Changing a minibinder against archaeal OsmC

The target is the osmotically inducible protein OsmC from Archaea, or possibly one domain of it. Its site is a mostly helical surface where hydrophobic side chains lie among lysines and arginines.

Target sequence: MKAHLTQIGEMAFEARAEGRPPIVLDAAGKGDDPKGPSPFQAALLAAMGCAASDIVWILRKQKAPLAKLEIEAEAERAETEPRVLTTVHLHYKVYGEGVSEAAVKRAIDLSTEKYCSVGIMLRRAGVAWENTFEILPGT

Starting binder, 67 residues: SYVSEEELKAAIAVLDRLVASYRAGKPLKLSDKELSLALIAAMYNHRNGLGDQKEIDRAFDFYFDNQ

Computed backbone of the complex, before any changes:
């Protein structure tokens, strides 16, 4: 796998993995109108995307009537430098009439324990991990 | 990440039973553990480009359609 990053602003960068569209990363502070997530925030967002792709795939394989998936995340960092990620909580909002709790729990457990490579890397580094979910009507 | 060789062997065996059930048109009953093992093997095959992806899909469809 190859990737490239180029500076496009003062603290703004365009980054891409080979063969994929780019993303924008921006290390600027909140008050400086950042043009994308910070590198640290992007690590959290990557874990959410990794988990989401597993959940969607596993639910589809189970014929779950999934309308859409949303994830809300809360995260904590160490107080001391380099202020690494210490805690992640993912809350899954699973939309779909007739999606079963058993199917959702199975999907989240398989993703978290076996298949979400980004999440597993973080958990091996010592990040505390919690998952919750709710099932909502499809719209 | 941690699918042991033994867990993968067990998972493949359950997926093979699921595919055989589809091919024979004879519904199969799986425990929650067995269903999780079948999903482990299906994900492994998907990520490594192994097996007949369309047939595995049809086997899961057949299983859930007949529960």
């Amino acid at each position: 796998m190859k990737a490239h990053l180029t500076q496009i602003g003062e603290m703004a960068f365009e980054a891409r993995a080979e063969g994929r569209p780019p993303i924008v990363l921006d290390a600027a502070g909140k008050g400086d109108d950042p043009k994308g997530p910070s590198p640290f925030q992007a690590a959290l967002l990557a874990a959410m995307g990794c988990a989401a792709s597993d959940i969607v795939w596993i639910l589809r394989k189970q014929k779950a009537p999934l309308a859409k998936l949303e994830i809300e995340a809360e995260a904590e960092r160490a107080e001391t430098e380099p202020r690494v990620l210490t805690t992640v909580h993912l809350h899954y909002k699973v939309y779909g009439e007739g999606v079963s709790e058993a199917a959702v729990k199975r999907a989240i457990d398989l993703s978290t324990e076996k298949y979400c490579s980004v999440g597993i890397m973080l958990r091996r580094a010592g990040v505390a991990w919690e998952n919750t979910f709710e099932i909502l009507p499809g719209t | 990440s941690y699918v042991s060789e033994e867990e993968l062997k067990a998972a493949i065996a359950v997926l093979d039973r699921l595919v055989a059930s589809y091919r024979a048109g004879k519904p199969l009953k799986l425990s929650d553990k067995e269903l999780s093992l079948a999903l482990i093997a299906a994900m492994y095959n998907h990520r490594n480009g192994l097996g007949d992806q369309k047939e595995i899909d049809r086997a899961f469809d057949f299983y859930f359609d007949n529960q």

The site includes target W57, I58, L110, Y115 and I120, the acidic D54, and the basic K61, K63, R106, K114 and R124. All structures and binding outcomes here were computed, not measured. Each mutant was built on and compared with the best design so far, called the reference, and changes always refer to the binder.

The first mutant was D57→K + F64→G, in helix 3. Binder D57 had formed a salt bridge with target K61, and F64 had rested against target Q62 and K63. Binding-wise, it was predicted to be impaired. No reliable pose emerged; charge repulsion and the missing ring are both plausible causes.

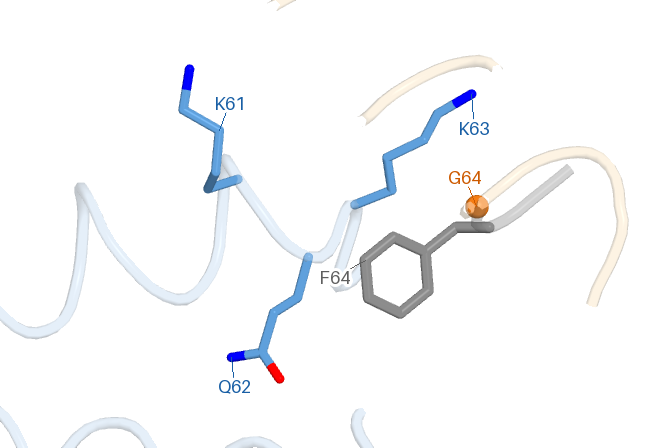
F64→G beside target K61, Q62 and K63, with the old side chain gray, the new one orange and target residues blue. Only one of the repeated predictions is pictured each time, with dashes for its possible hydrogen bonds; the text counts only contacts that most of the models share.

R47→L + F60→E + F64→S spanned helices 2 and 3. R47 had paired with target D54, lain against target Y115 and hydrogen-bonded to its backbone, while the phenylalanines had covered target K61 to K63. The computed verdict was strongly destabilizing for binding. The binder could not be placed with confidence, and the loss may reflect the missing polar anchor, the missing rings or both.

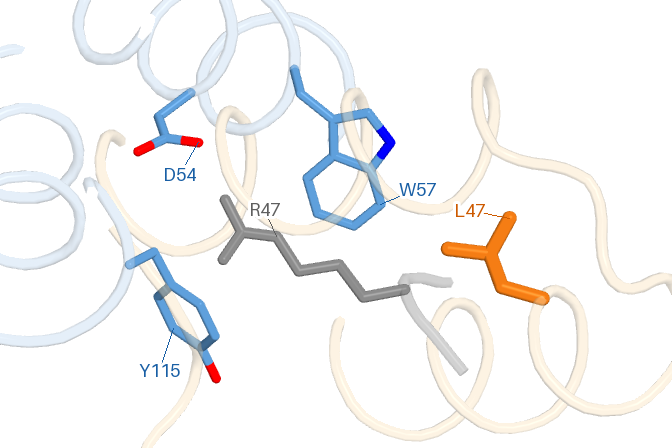
R47→L, laid onto the earlier design's pose, with target D54, W57 and Y115.

M43→F changed a helix 2 residue that sat against target W57, I58 and Y115. Predicted affinity showed no real departure from the reference. The ring kept those neighbours and reached target D54, but binder R47 stopped packing against Y115, so gain and loss may have cancelled.

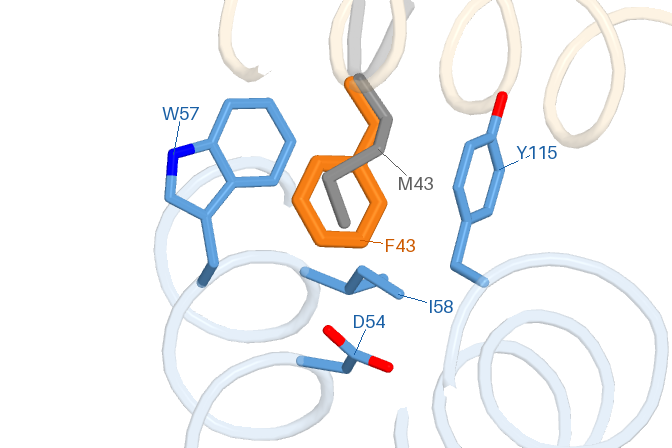
M43→F among target D54, W57, I58 and Y115.

I40→L altered a helix 2 residue that touched target L110 and Y115, with a backbone hydrogen bond to the latter. Introduced into the reference, it produced a gain in predicted binding and was carried forward. The leucine lay against target K114 instead. Moving the branch away from the backbone may have helped it reach the lysine's hydrocarbon stem, and leucine also generally suits helices better.

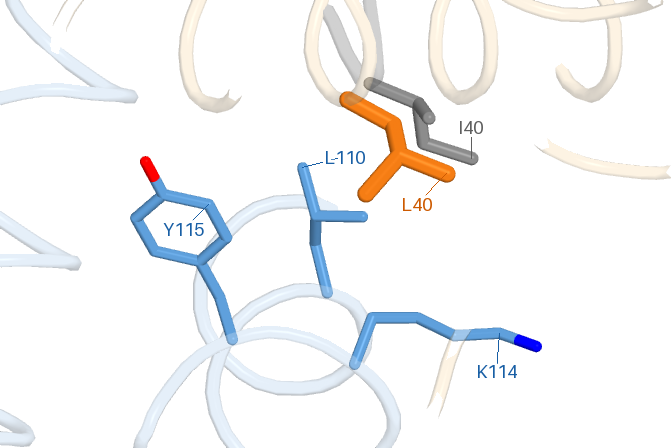
I40→L with target L110, K114 and Y115.

S36→T added a methyl group to a helix 2 serine that only grazed target R106 and L110. Predicted affinity came out flat. Threonine made fuller contact with both, while binder A42 lost touch with target W57, possibly offsetting any benefit.

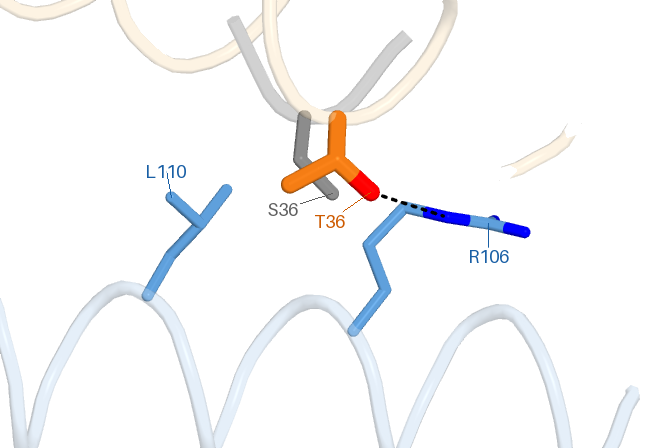
S36→T beside target R106 and L110.

In A42→K + F64→M, the helix 2 alanine had touched target W57, and the phenylalanine target Q62 and K63. Modelled binding was severely impaired. There was no dependable pose to inspect. Lysine may have crowded the tryptophan, or flexible methionine may have replaced the ring poorly.

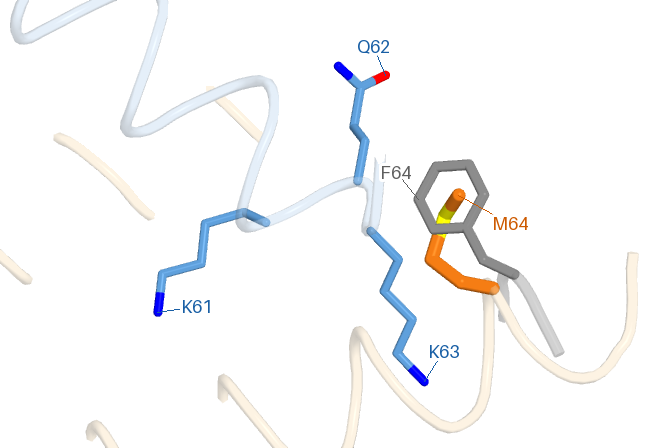
F64→M near target K61, Q62 and K63.

Y2→I + V3→I changed the N-terminal loop, where Y2 had leaned on target I120 and R124, and V3 on target K114. The prediction was strongly stabilizing for binding, and both changes joined the reference. I2 kept the tyrosine's partners and added packing and a backbone hydrogen bond to K114, while I3 touched both K114 and target Y115. Binder A42 lost its contact with target W57. The aliphatic pair probably seated the loop more snugly, though neither change was tested alone.

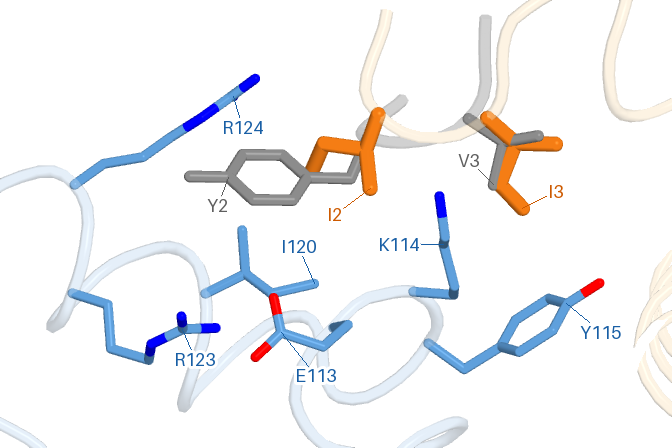
Y2→I + V3→I with target E113, K114, Y115, I120, R123 and R124.

Next came L40→Y + F64→Q. In this reference L40 touched target L110 and K114 and had a backbone hydrogen bond to Y115, and F64 still met target Q62 and K63. Predicted affinity declined steeply. No trustworthy pose was found; tyrosine may have been too bulky, or glutamine too polar.

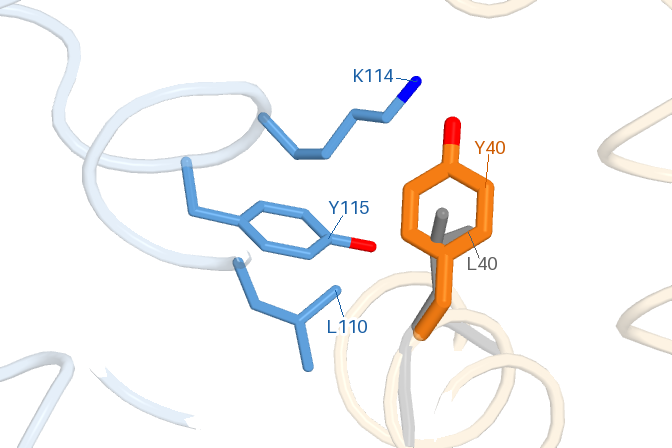
L40→Y with target L110, K114 and Y115.

L35→I + L40→V + F64→L kept all three positions hydrophobic. L35, in helix 2, had rested on target R106, and the other two had the contacts just described. Together the changes produced a large loss in predicted binding. The binder's placement was again uncertain, suggesting that shape matters as well as hydrophobicity at one or more of these positions.

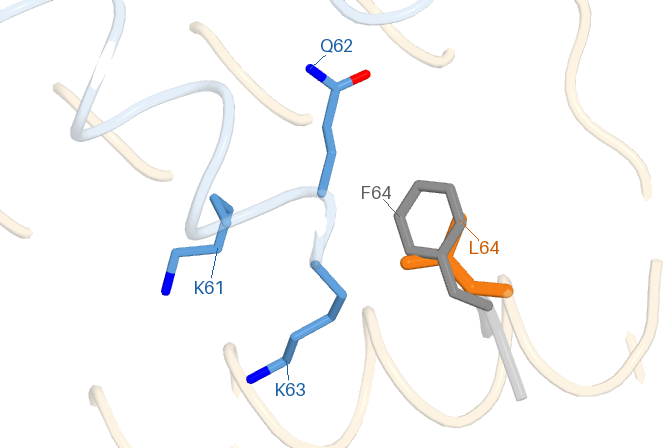
F64→L near target K61, Q62 and K63.

S36→T + N45→Y + H46→M lay wholly in helix 2. S36 now touched target R106, N45 had no consistent partner, and H46 both packed against and hydrogen-bonded to target W57. Computed affinity stayed about level. T36 stayed on R106, Y45 found no steady partner, and M46 kept the tryptophan contact, so the histidine's hydrogen bond appeared dispensable.

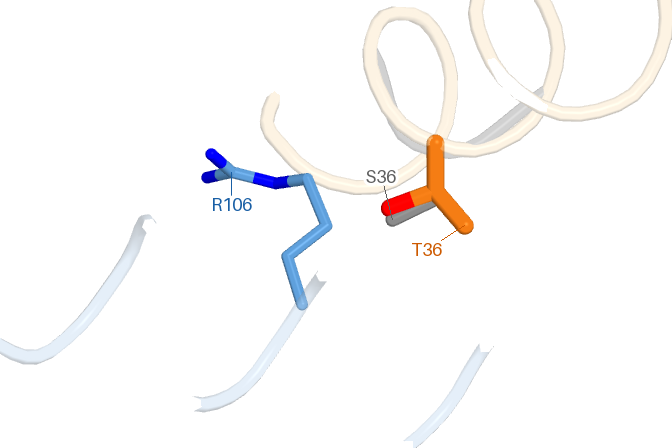
S36→T beside target R106.

L28→I + S36→T + H46→M combined the same changes facing target R106 and W57 with one at a loop residue that had no lasting target contact. Binding-wise, the mutant was predicted to be essentially unchanged. I28 stayed out of the interface, T36 only brushed target R106 and L110, and M46 lay on W57, apparently an even exchange.

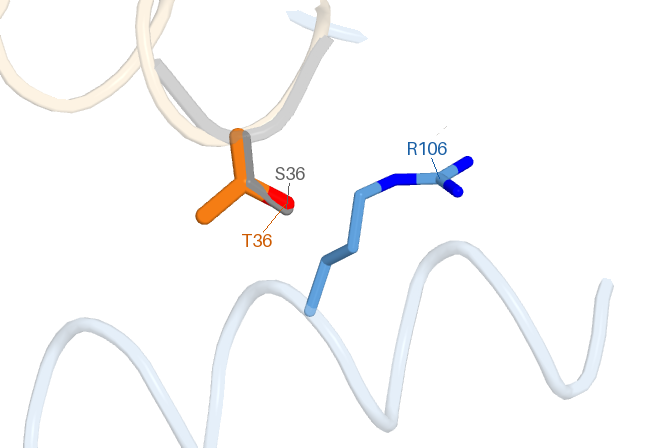
S36→T with target R106.

I2→Y + L40→I restored two starting residues. I2 had engaged target K114, I120 and R124, and L40 target L110, K114 and Y115. The modelled verdict was heavily destabilizing for binding. Y2 kept only R124, while I40 kept L110 and the backbone bond to Y115. Binder L39 gained target L110, and S36 lost target R106. Both restored residues had let go of K114, a likely source of the loss.

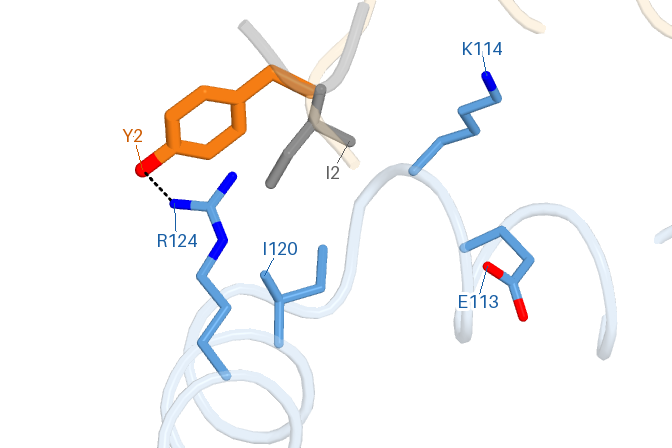
I2→Y with target E113, K114, I120 and R124.

In L39→V + H46→Q + F60→I, the helix 2 leucine had spanned target I58, K61, Q62 and R106, H46 had bonded to target W57, and F60 had covered K61. Expected affinity fell far below the reference. V39 touched only target I58 and L110, Q46 met W57 without a hydrogen bond, and I60 stayed on K61. Binder S36 gained a hydrogen bond to R106. Valine's shorter reach is a reasonable suspect, but it was not isolated.

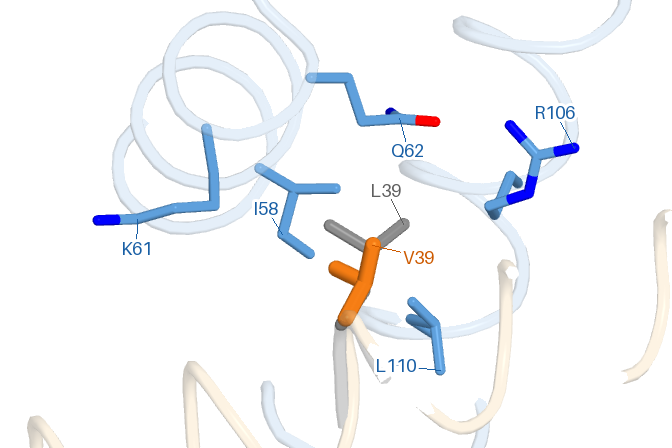
L39→V among target I58, K61, Q62, R106 and L110.

S36→T was then tried alone on this reference, where serine already met target R106. It produced no net change in predicted binding. Threonine made the same contact, so the methyl group seemed to add little.

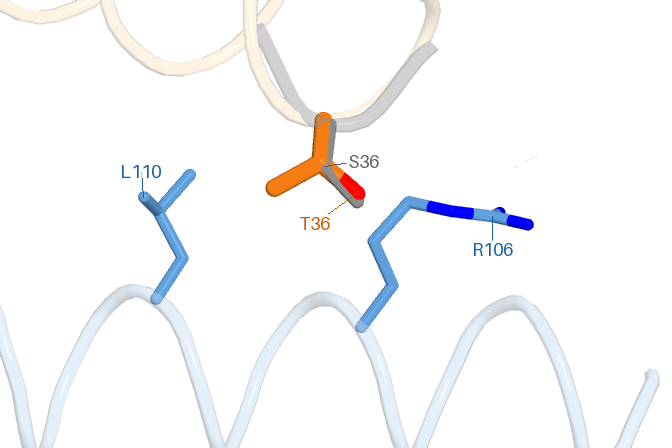
S36→T near target R106 and L110.

I2→Y + L28→I replaced the isoleucine lying on target K114, I120 and R124, along with the loop leucine outside the interface. Predicted affinity went sharply down. Y2 retained I120, R124 and the backbone bond to K114 but no longer packed against that lysine, and I28 made no steady contact. Since L28→I had been tolerated in an earlier combination, position 2 is the likelier cause.

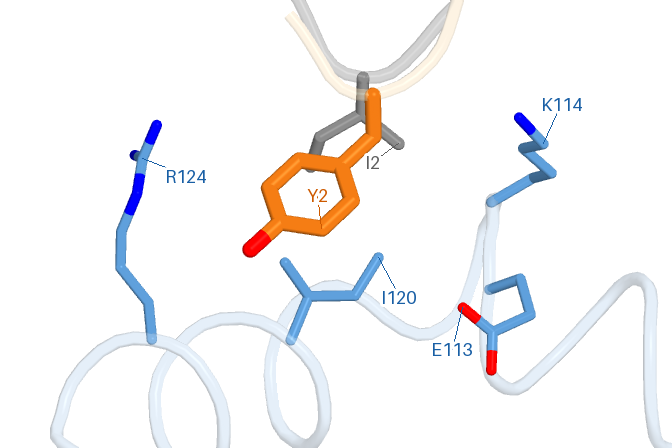
I2→Y beside target E113, K114, I120 and R124.

In S36→T + H46→M + D65→V, the first two residues had faced target R106 and W57. D65, in helix 3, had paired with target K63 in the starting design but by now had no stable contact. Predicted binding improved, and all three changes were kept. T36 and M46 packed against the same partners, V65 had none, and binder D57 gained a backbone hydrogen bond to K63. The other two changes had appeared together in neutral mutants, which points toward D65→V or the combination, but the valine's contacts do not explain the gain.

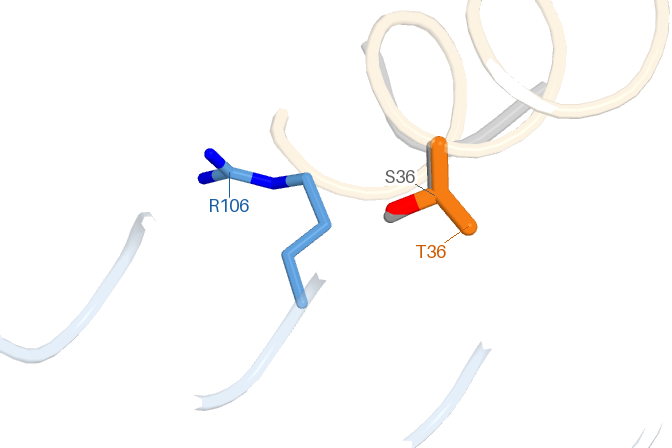
S36→T next to target R106.

M43→I replaced the methionine now lying across target D54, W57, I58 and Y115. The computed effect on binding was strongly destabilizing. Isoleucine kept all of these but D54, while binder L39 lost target I58 and binder D57 lost its backbone bond to target K63. Since phenylalanine had been tolerated earlier, this position probably needs reach and copes poorly with branching close to the backbone.

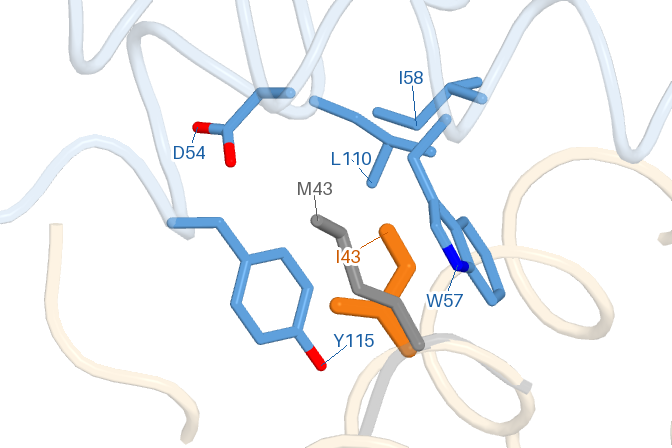
M43→I among target D54, W57, I58, L110 and Y115.

The best design overall carried Y2→I + V3→I + S36→T + I40→L + H46→M + D65→V. It was predicted to bind far better than the start, with a confidently modelled interface.

Final sequence: SIISEEELKAAIAVLDRLVASYRAGKPLKLSDKELTLALLAAMYNMRNGLGDQKEIDRAFDFYFVNQ

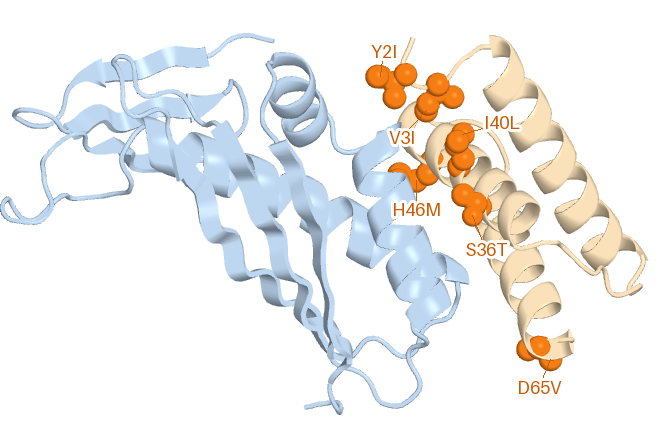
The whole final complex, with the target pale blue, the binder pale orange and side chains that differ from the start as orange spheres.

For this target, the predictions favor aliphatic side chains around target K114 and Y115: isoleucines at binder positions 2 and 3, and leucine at 40. Along helix 2 they favor a long hydrophobic residue at 43, methionine or phenylalanine, against target W57 and I58. They also support keeping binder L35, L39, a small A42 and the R47 salt bridge to target D54, although these were changed only in combinations. Position 36 accepted serine or threonine, and 46 histidine or methionine. Binder E7, D32 and D57 supplied acidic partners for target K114, R106 and K61/K63 respectively, whereas the acid at 65 could go.

In helix 3 the predictions favor keeping the rings of F60 and F64 over target K61 to K63. Every mutant that replaced F64 lacked a reliable pose, though each carried other changes too. They argue against tyrosine at 2 and isoleucine at 43, and against assuming that one hydrophobic residue can stand in for another at this site.